# Exploring a minibinder for a Nephilidae PDZ domain

The target is a PDZ domain-containing protein from Nephilidae, possibly shown as a single domain.

Target sequence: MSAKCIWVQLNGPPWGFRMKEEIKGDGASLVVSRVNSKGREQGLKEGDRVLSVNGQPTAEMTHADAQRVIRESSSGIELQIERYSI

Starting binder sequence: SDKEILDRDVEELVEQFKSLGIPAEEVDAILNKDGPAAFKAVDEIFKENGLSESNKHYQKIRELVQRAIEYQVKHPEINVNQ

This is the structural model for those sequences.
Amino acid sequence: MSAKCIWVQLNGPPWGFRMKEEIKGDGASLVVSRVNSKGREQGLKEGDRVLSVNGQPTAEMTHADAQRVIRESSSGIELQIERYSI
Amino acid sequence: SDKEILDRDVEELVEQFKSLGIPAEEVDAILNKDGPAAFKAVDEIFKENGLSESNKHYQKIRELVQRAIEYQVKHPEINVNQ
Repeated sequence: MSAKCIWVQLNGPPWGFRMKEEIKGDGASLVVSRVNSKGREQGLKEGDRVLSVNGQPTAEMTHADAQRVIRESSSGIELQIERYSI
Repeated sequence: SDKEILDRDVEELVEQFKSLGIPAEEVDAILNKDGPAAFKAVDEIFKENGLSESNKHYQKIRELVQRAIEYQVKHPEINVNQ
């Protein structure tokens, strides 16, 4: 079982995904919960943990702030995600 | 699981619209809406395609959308679309 950090470029709204808060042990994280065909074509998958939005770590943001940054963007955004395989 | 049911319902929704000649991206537009706004999106898509509530697919489409709304209520998500 391994984790990979991947940069995903999303080209503009509609963003092609939804996310949820996932609480595990010592904290909460943002996890991609649904991805449509647009999101999948751009490299996003369900289960991806969102580590940063446009270079800003999500650990330094409220989840509402992360939502707002994405929702209010009129052009592309860059996500760093963590993905587990196996 | 509830997610597997949602995924199956979304596939069925796509098939309903496909039988009407409406592409899968319009289904995405419906599912990007939260709650009752999804029903408005269905009605707008029907109107744009010259269809009305008398179409034989209309009731099934609304049923599938209602089930997706019920999933949203039970499984809160962060919607990043406006």

Every structure and outcome here is a computed prediction, and none has been measured experimentally.

## 1. K3L

Does K3L sacrifice predicted binding strength relative to the reference, the best design so far and for now the starting binder? Yes, a great deal. K3, in the binder's first helix, forms a salt bridge with target E46. Leucine cannot supply that positive charge, which may explain why the variant cannot be placed reliably on the target.

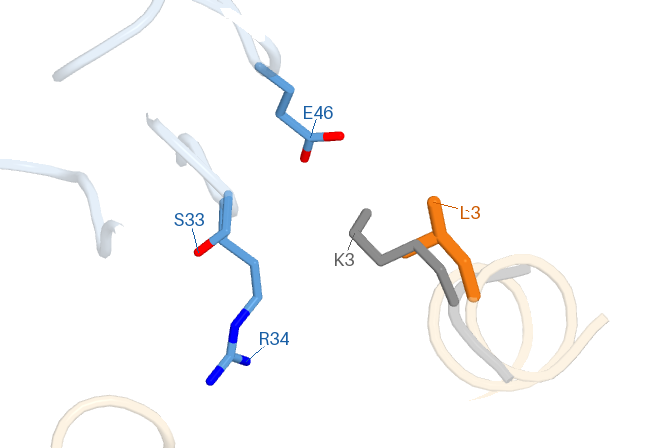
K3L near target S33, R34 and E46, with the old side chain gray, the new one orange and target residues blue. Here and below, any dashes link polar atoms that lie close in one sampled model; the discussion ignores those that don't recur across predictions.

## 2. N32Q and N79S

Is it true that N32Q with N79S would impair recognition of the target? True, predicted recognition suffers badly. Binder N32, in the second helix, only grazes target P14, R18 and N36. N79, in the binder's C-terminal tail, rests against target R18 and hydrogen-bonds through its backbone to Q67. One side chain grows and the other shrinks, and the binding mode becomes uncertain, but neither replacement can be singled out.

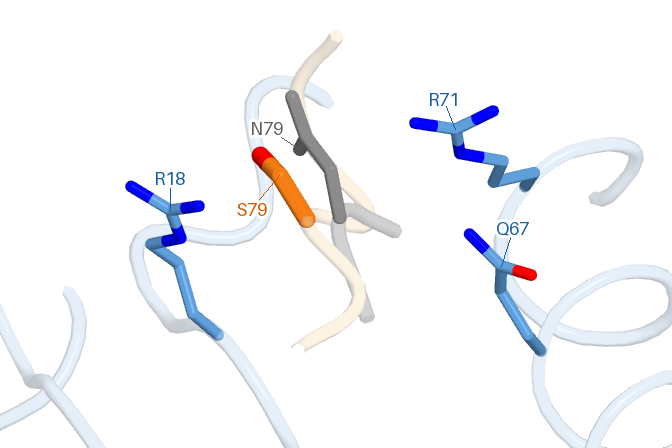
N79S with target R18, Q67 and R71.

## 3. Q72E

Is the Q72E variant a tighter or a looser binder than the reference? Neither; predicted affinity is about the same. Binder Q72, in the fourth helix, hardly reaches target R18 and R34, whereas glutamate forms salt bridges with both. Binder D28 also gains a hydrogen bond to target S37, and the tail's contacts shift a little. These contacts do not explain the lack of benefit, and Q72 stays.

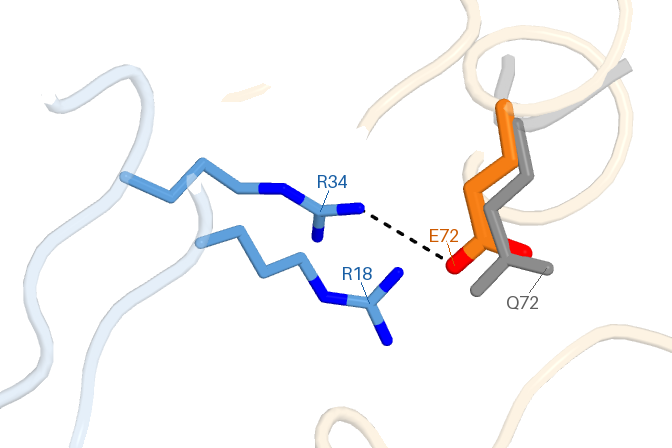
Q72E with target R18 and R34.

## 4. D34S

Does D34S cost binding strength? Yes, the predicted loss is large. Binder D34 sits in the loop after the second helix and forms a salt bridge with target R18. With neutral serine there, no dependable arrangement of the complex emerges, suggesting that this charge pair helps seat the binder.

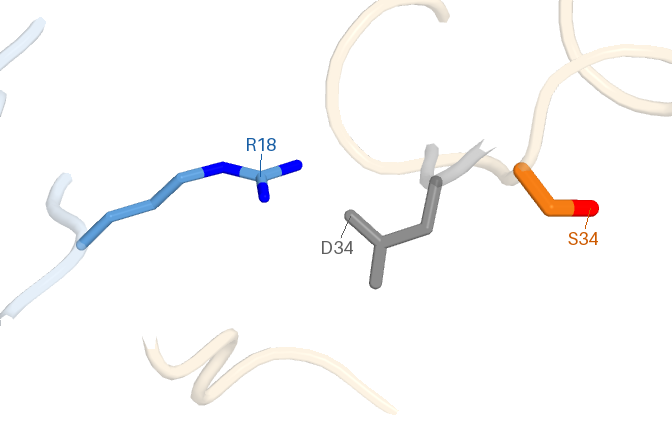
D34S beside target R18.

## 5. E77V

Would E77V impair recognition? Yes, severely, according to the prediction. Binder E77, near the start of the tail, lies against target R18, S33 and R34, with a hydrogen bond to S33 and a salt bridge to R34. Valine's side chain can make neither bond, a likely reason why the binder's position becomes doubtful.

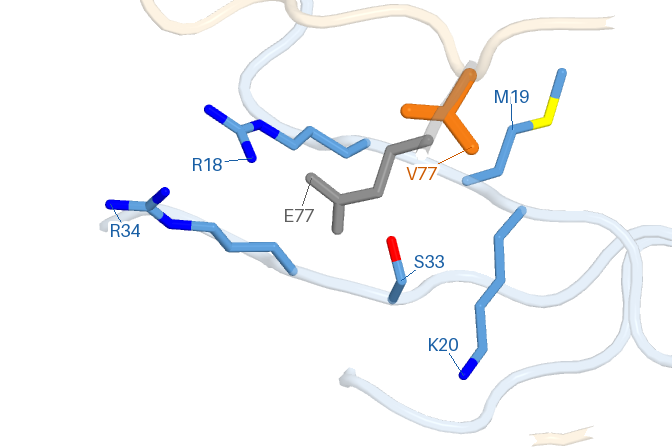
E77V among target R18, S33 and R34.

## 6. K3L and E77Q

Does the variant with K3L and E77Q bind more tightly or more loosely? Far more loosely, in the prediction. The replacements remove the charges that pair with target E46 and R34, and the complex is poorly defined. Glutamine keeps glutamate's shape and can still form hydrogen bonds, but K3L is already damaging alone, so we cannot tell whether that would suffice.

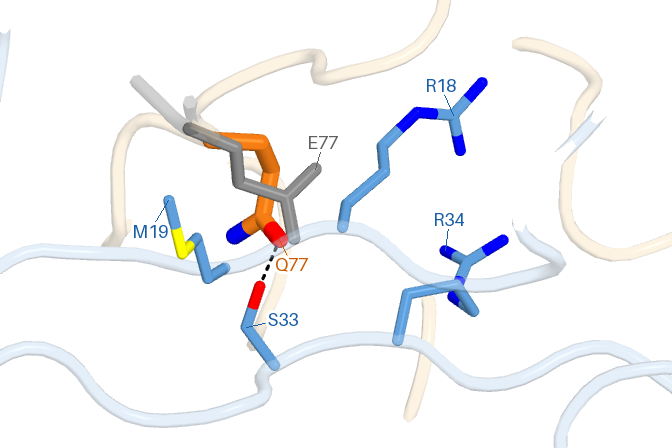
E77Q with target R18, S33 and R34.

## 7. D34A and E77R

Is binding strength sacrificed by combining D34A and E77R? Yes, predicted strength falls steeply. Alanine removes the binder's salt bridge to target R18, while arginine brings a positive charge to the position that paired with target R34. No convincing binding mode remains. Lost attraction and added repulsion are both plausible causes, and this variant cannot separate them.

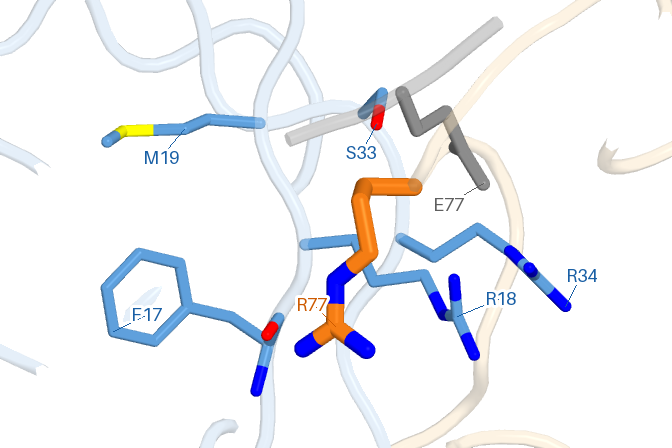
E77R near target R18, S33 and R34.

## 8. K3V

Suppose K3V is introduced: would recognition suffer? It would, with a large predicted loss. Valine is smaller than leucine but equally unable to form a salt bridge with target E46, and placement is again uncertain. Two nonpolar replacements with the same result point to the lysine's charge and reach as the useful features.

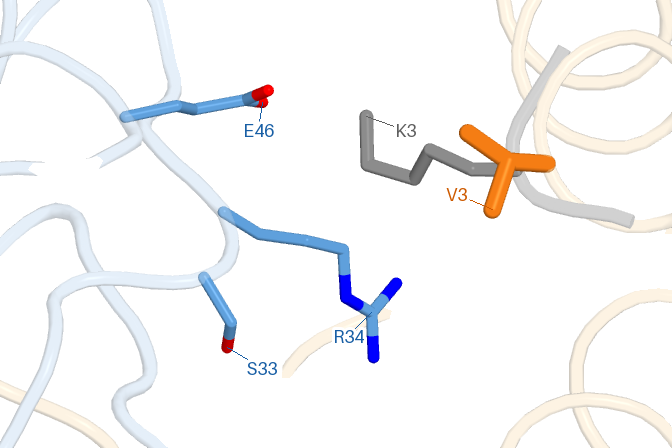
K3V near target S33, R34 and E46.

## 9. L31Q and K33E

Compared with the reference, is the variant with L31Q and K33E tighter or looser? Tighter, by the prediction. Binder positions 31, in the second helix, and 33, in the following loop, both keep their backbone hydrogen bonds to target R18. Q31 now also leans against target N36, while binder D28 gains close contact and hydrogen bonds with S37.

Glutamine may suit this polar surface better than leucine. Turning lysine into glutamate may also help near the positive R18, although no new salt bridge appears. The credit belongs to the pair, and both replacements enter the reference.

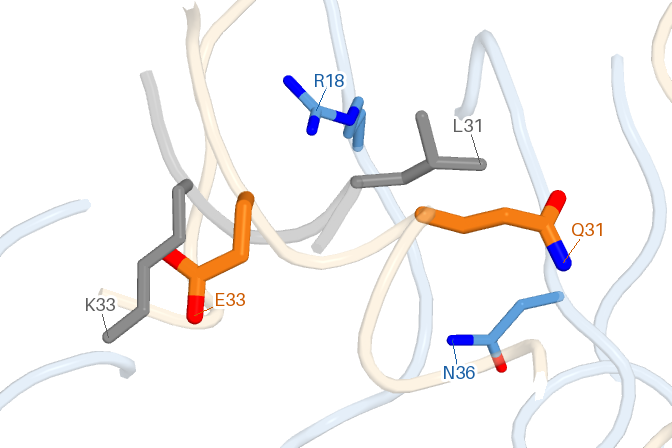
L31Q and K33E with target R18 and N36.

## 10. V80P

Does V80P give up binding strength? No, predicted strength improves. Valine and proline at this tail position both nestle against target W15, F17 and I70, a hydrophobic pocket. Binder Q82 gains a backbone hydrogen bond to target R71, while binder N81 loses hydrogen bonds to the backbone of G16 and F17.

That trade does not obviously account for the gain. Proline's ring restricts the backbone, so it may hold the tail in a suitable shape while still filling the pocket. P80 joins the reference.

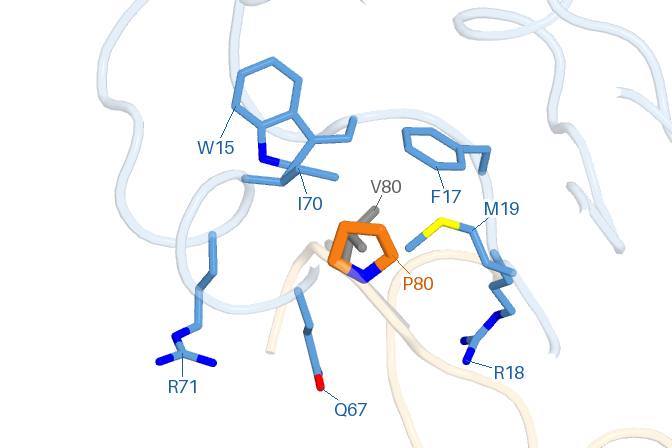
V80P with target W15, F17 and I70.

## 11. K3R and E77F

Is it true that K3R with E77F would impair recognition? True; the predicted damage is heavy. Arginine keeps the positive charge facing target E46, but phenylalanine cannot reproduce glutamate's bonds to target S33 and R34. The complex can no longer be modelled with confidence. The earlier E77V result makes E77F the likelier cause, though K3R is never tried alone.

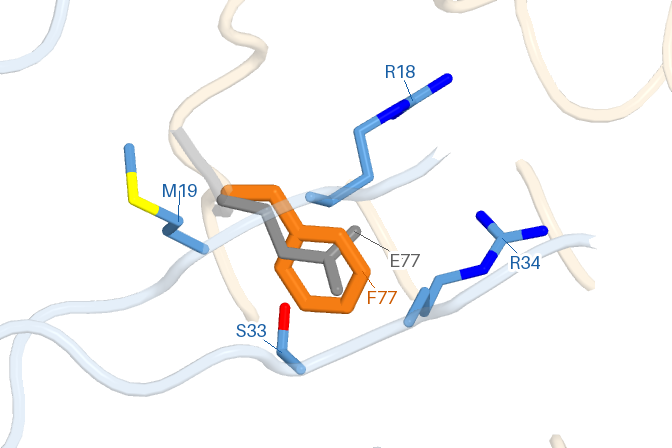
E77F among target R18, S33 and R34.

## 12. I78R

Does I78R make a tighter or a looser binder? A much looser one is predicted. Binder I78, in the tail, forms a backbone-to-backbone hydrogen bond with target M19, part of a strand, and its side chain sits against M19 and Q67. Arginine leaves the binding mode unresolved, perhaps because a long, charged side chain fits poorly where a compact, nonpolar one sat.

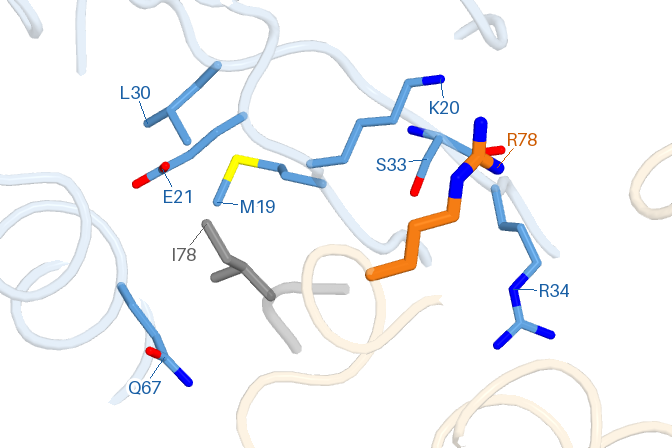
I78R with target M19, E21, L30 and Q67.

## 13. I78L and Q82E

Do I78L and Q82E together sacrifice binding strength? Yes, the computed drop is large. Leucine keeps the backbone bond to target M19 and the contacts with M19 and Q67, and it also reaches H63. At the binder's last position, glutamate loses the backbone hydrogen bond to target R71 and only brushes that residue.

Either the lost bond or leucine's different branching could matter, and the two are not separated here. An extra contact is clearly no guarantee of improvement.

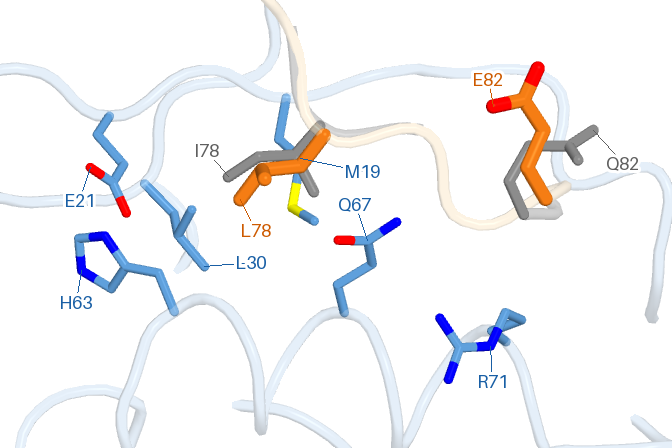
I78L and Q82E with target M19, H63, Q67 and R71.

## 14. I78E

Would recognition be impaired by I78E? Yes, predicted recognition deteriorates sharply. With glutamate in place of the isoleucine against target M19 and Q67, the binder finds no well-supported position. Since both positive and negative replacements fare badly, the site probably prefers a nonpolar side chain, and possibly isoleucine's particular shape.

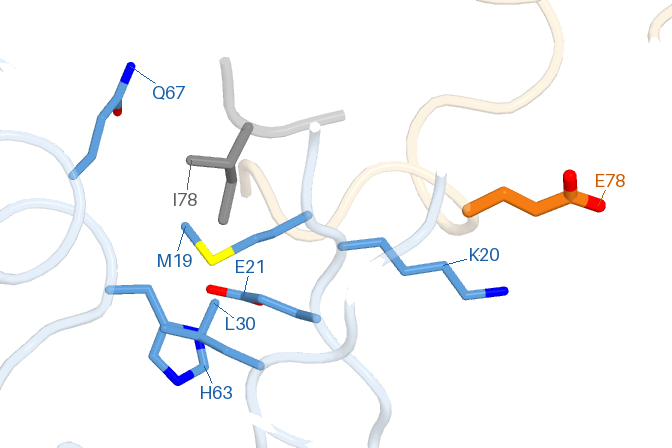
I78E with target M19, E21, H63 and Q67.

## 15. D28E

Relative to the reference, is the D28E variant tighter or looser? Much looser, in the prediction. Binder D28, in the second helix, fits against target N36 and S37 and hydrogen-bonds to the S37 side chain and the backbone of S37 and K38. Glutamate retains only a hydrogen bond to S37, and binder N32 loses its hydrogen bond to N36.

The charge is unchanged, so length is the likely problem. One extra carbon appears to move the carboxylate away from the backbone groups at the start of this target helix.

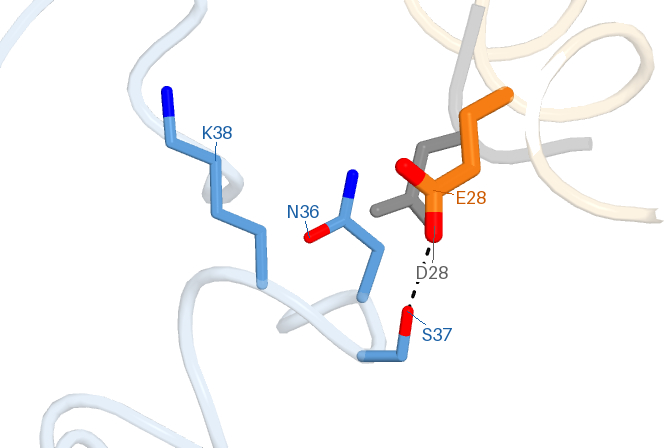
D28E with target N36, S37 and K38.

## 16. P80K

Does P80K come at the expense of binding strength? Yes, predicted binding weakens greatly. Lysine brings a flexible, charged side chain to the position that fills the pocket of target W15, F17 and I70. Burying a charge among such residues is costly, which may be why no trustworthy complex results.

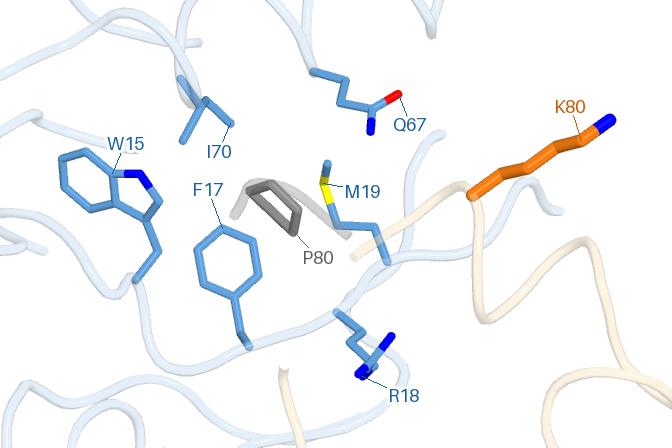
P80K with target W15, F17 and I70.

## 17. P80Y

Is it true that P80Y would impair recognition? True, and by a wide predicted margin. Tyrosine keeps the pocket contacts, extends to target M19, Q67 and R71, and forms backbone hydrogen bonds with W15 and F17. Its neighbors shift, however. Binder N79 loses its bond to Q67, and binder N81 exchanges its contacts with P14 and W15 for ones with G16 and F17.

The bulky ring seems to be accommodated only by rearranging the tail, suggesting that this pocket prefers a compact occupant.

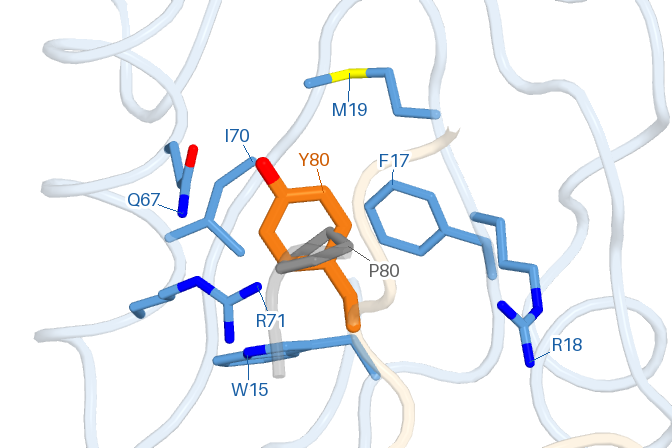
P80Y with target W15, F17, M19, Q67, I70 and R71.

## 18. D28E and P80V

Is the variant with D28E and P80V a tighter or a looser binder? It is predicted to be far looser. Valine touches the same target W15, F17 and I70 as proline. Binder E28 contacts target N36 and bonds to S37, but it again misses the backbone of S37 and K38, and the bond from binder N32 to N36 disappears. Both may contribute, since D28E is harmful alone and P80V undoes an earlier gain.

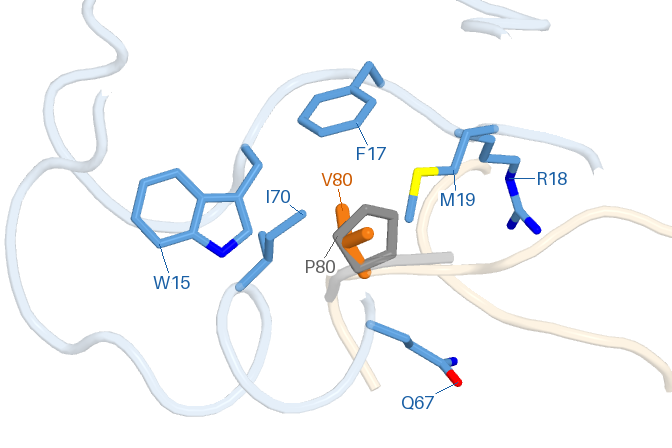
P80V with target W15, F17 and I70.

## 19. N81V

Does N81V sacrifice binding strength? Yes, the expected loss is substantial. Binder N81, in the tail, lies against target P14 and hydrogen-bonds to the backbone of W15. Valine keeps the P14 contact but has no polar group to make that bond. Binder N32 gains contact with P14, while binder N79 loses its bond to Q67. The asparagine probably helps pin the tail in place.

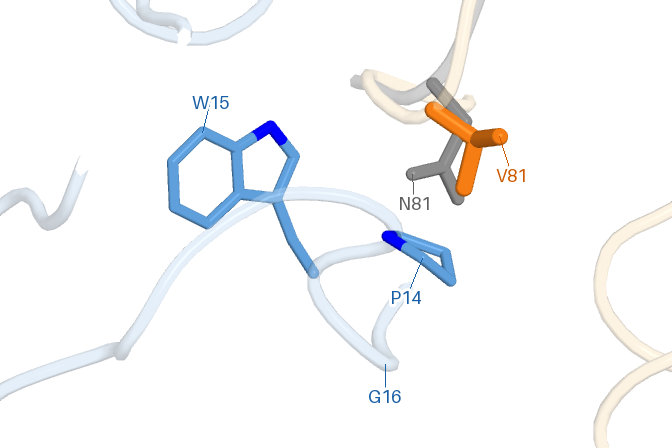
N81V with target P14, W15 and G16.

## What this target wants from a binder

The best design overall carries L31Q, K33E and V80P. It is predicted to bind far better than the starting binder, with a confidently modelled interface.

Final binder sequence: SDKEILDRDVEELVEQFKSLGIPAEEVDAIQNEDGPAAFKAVDEIFKENGLSESNKHYQKIRELVQRAIEYQVKHPEINPNQ

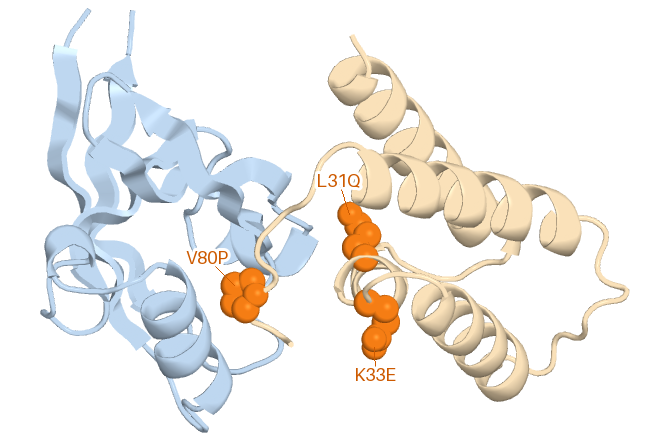
The final complex, with the target pale blue, the binder pale orange and the side chains that differ from the start as orange spheres.

The predictions favor a tail that follows the target's strand around M19. Binder I78 provides a nonpolar side chain there, and position 80 needs a compact, nonpolar one for target W15, F17 and I70, with proline the best of those tried. N81 offers a polar group to the W15 backbone, while the backbones of N79 and Q82 bond to target Q67 and R71.

Around the tail, they favor complementary charges: binder K3 for target E46, binder D34 for target R18, and binder E77 for target S33 and R34. The short acid D28 suits the backbone at target S37 and K38, and binder Q31 and E33 help as a pair beside target N36 and R18.

The predictions argue against removing those salt bridges, placing charges at binder positions 78 or 80, putting a bulky ring at 80, lengthening D28 or making 81 nonpolar. More contacts need not raise predicted affinity, as the new salt bridges of Q72E and the broader reach of P80Y illustrate.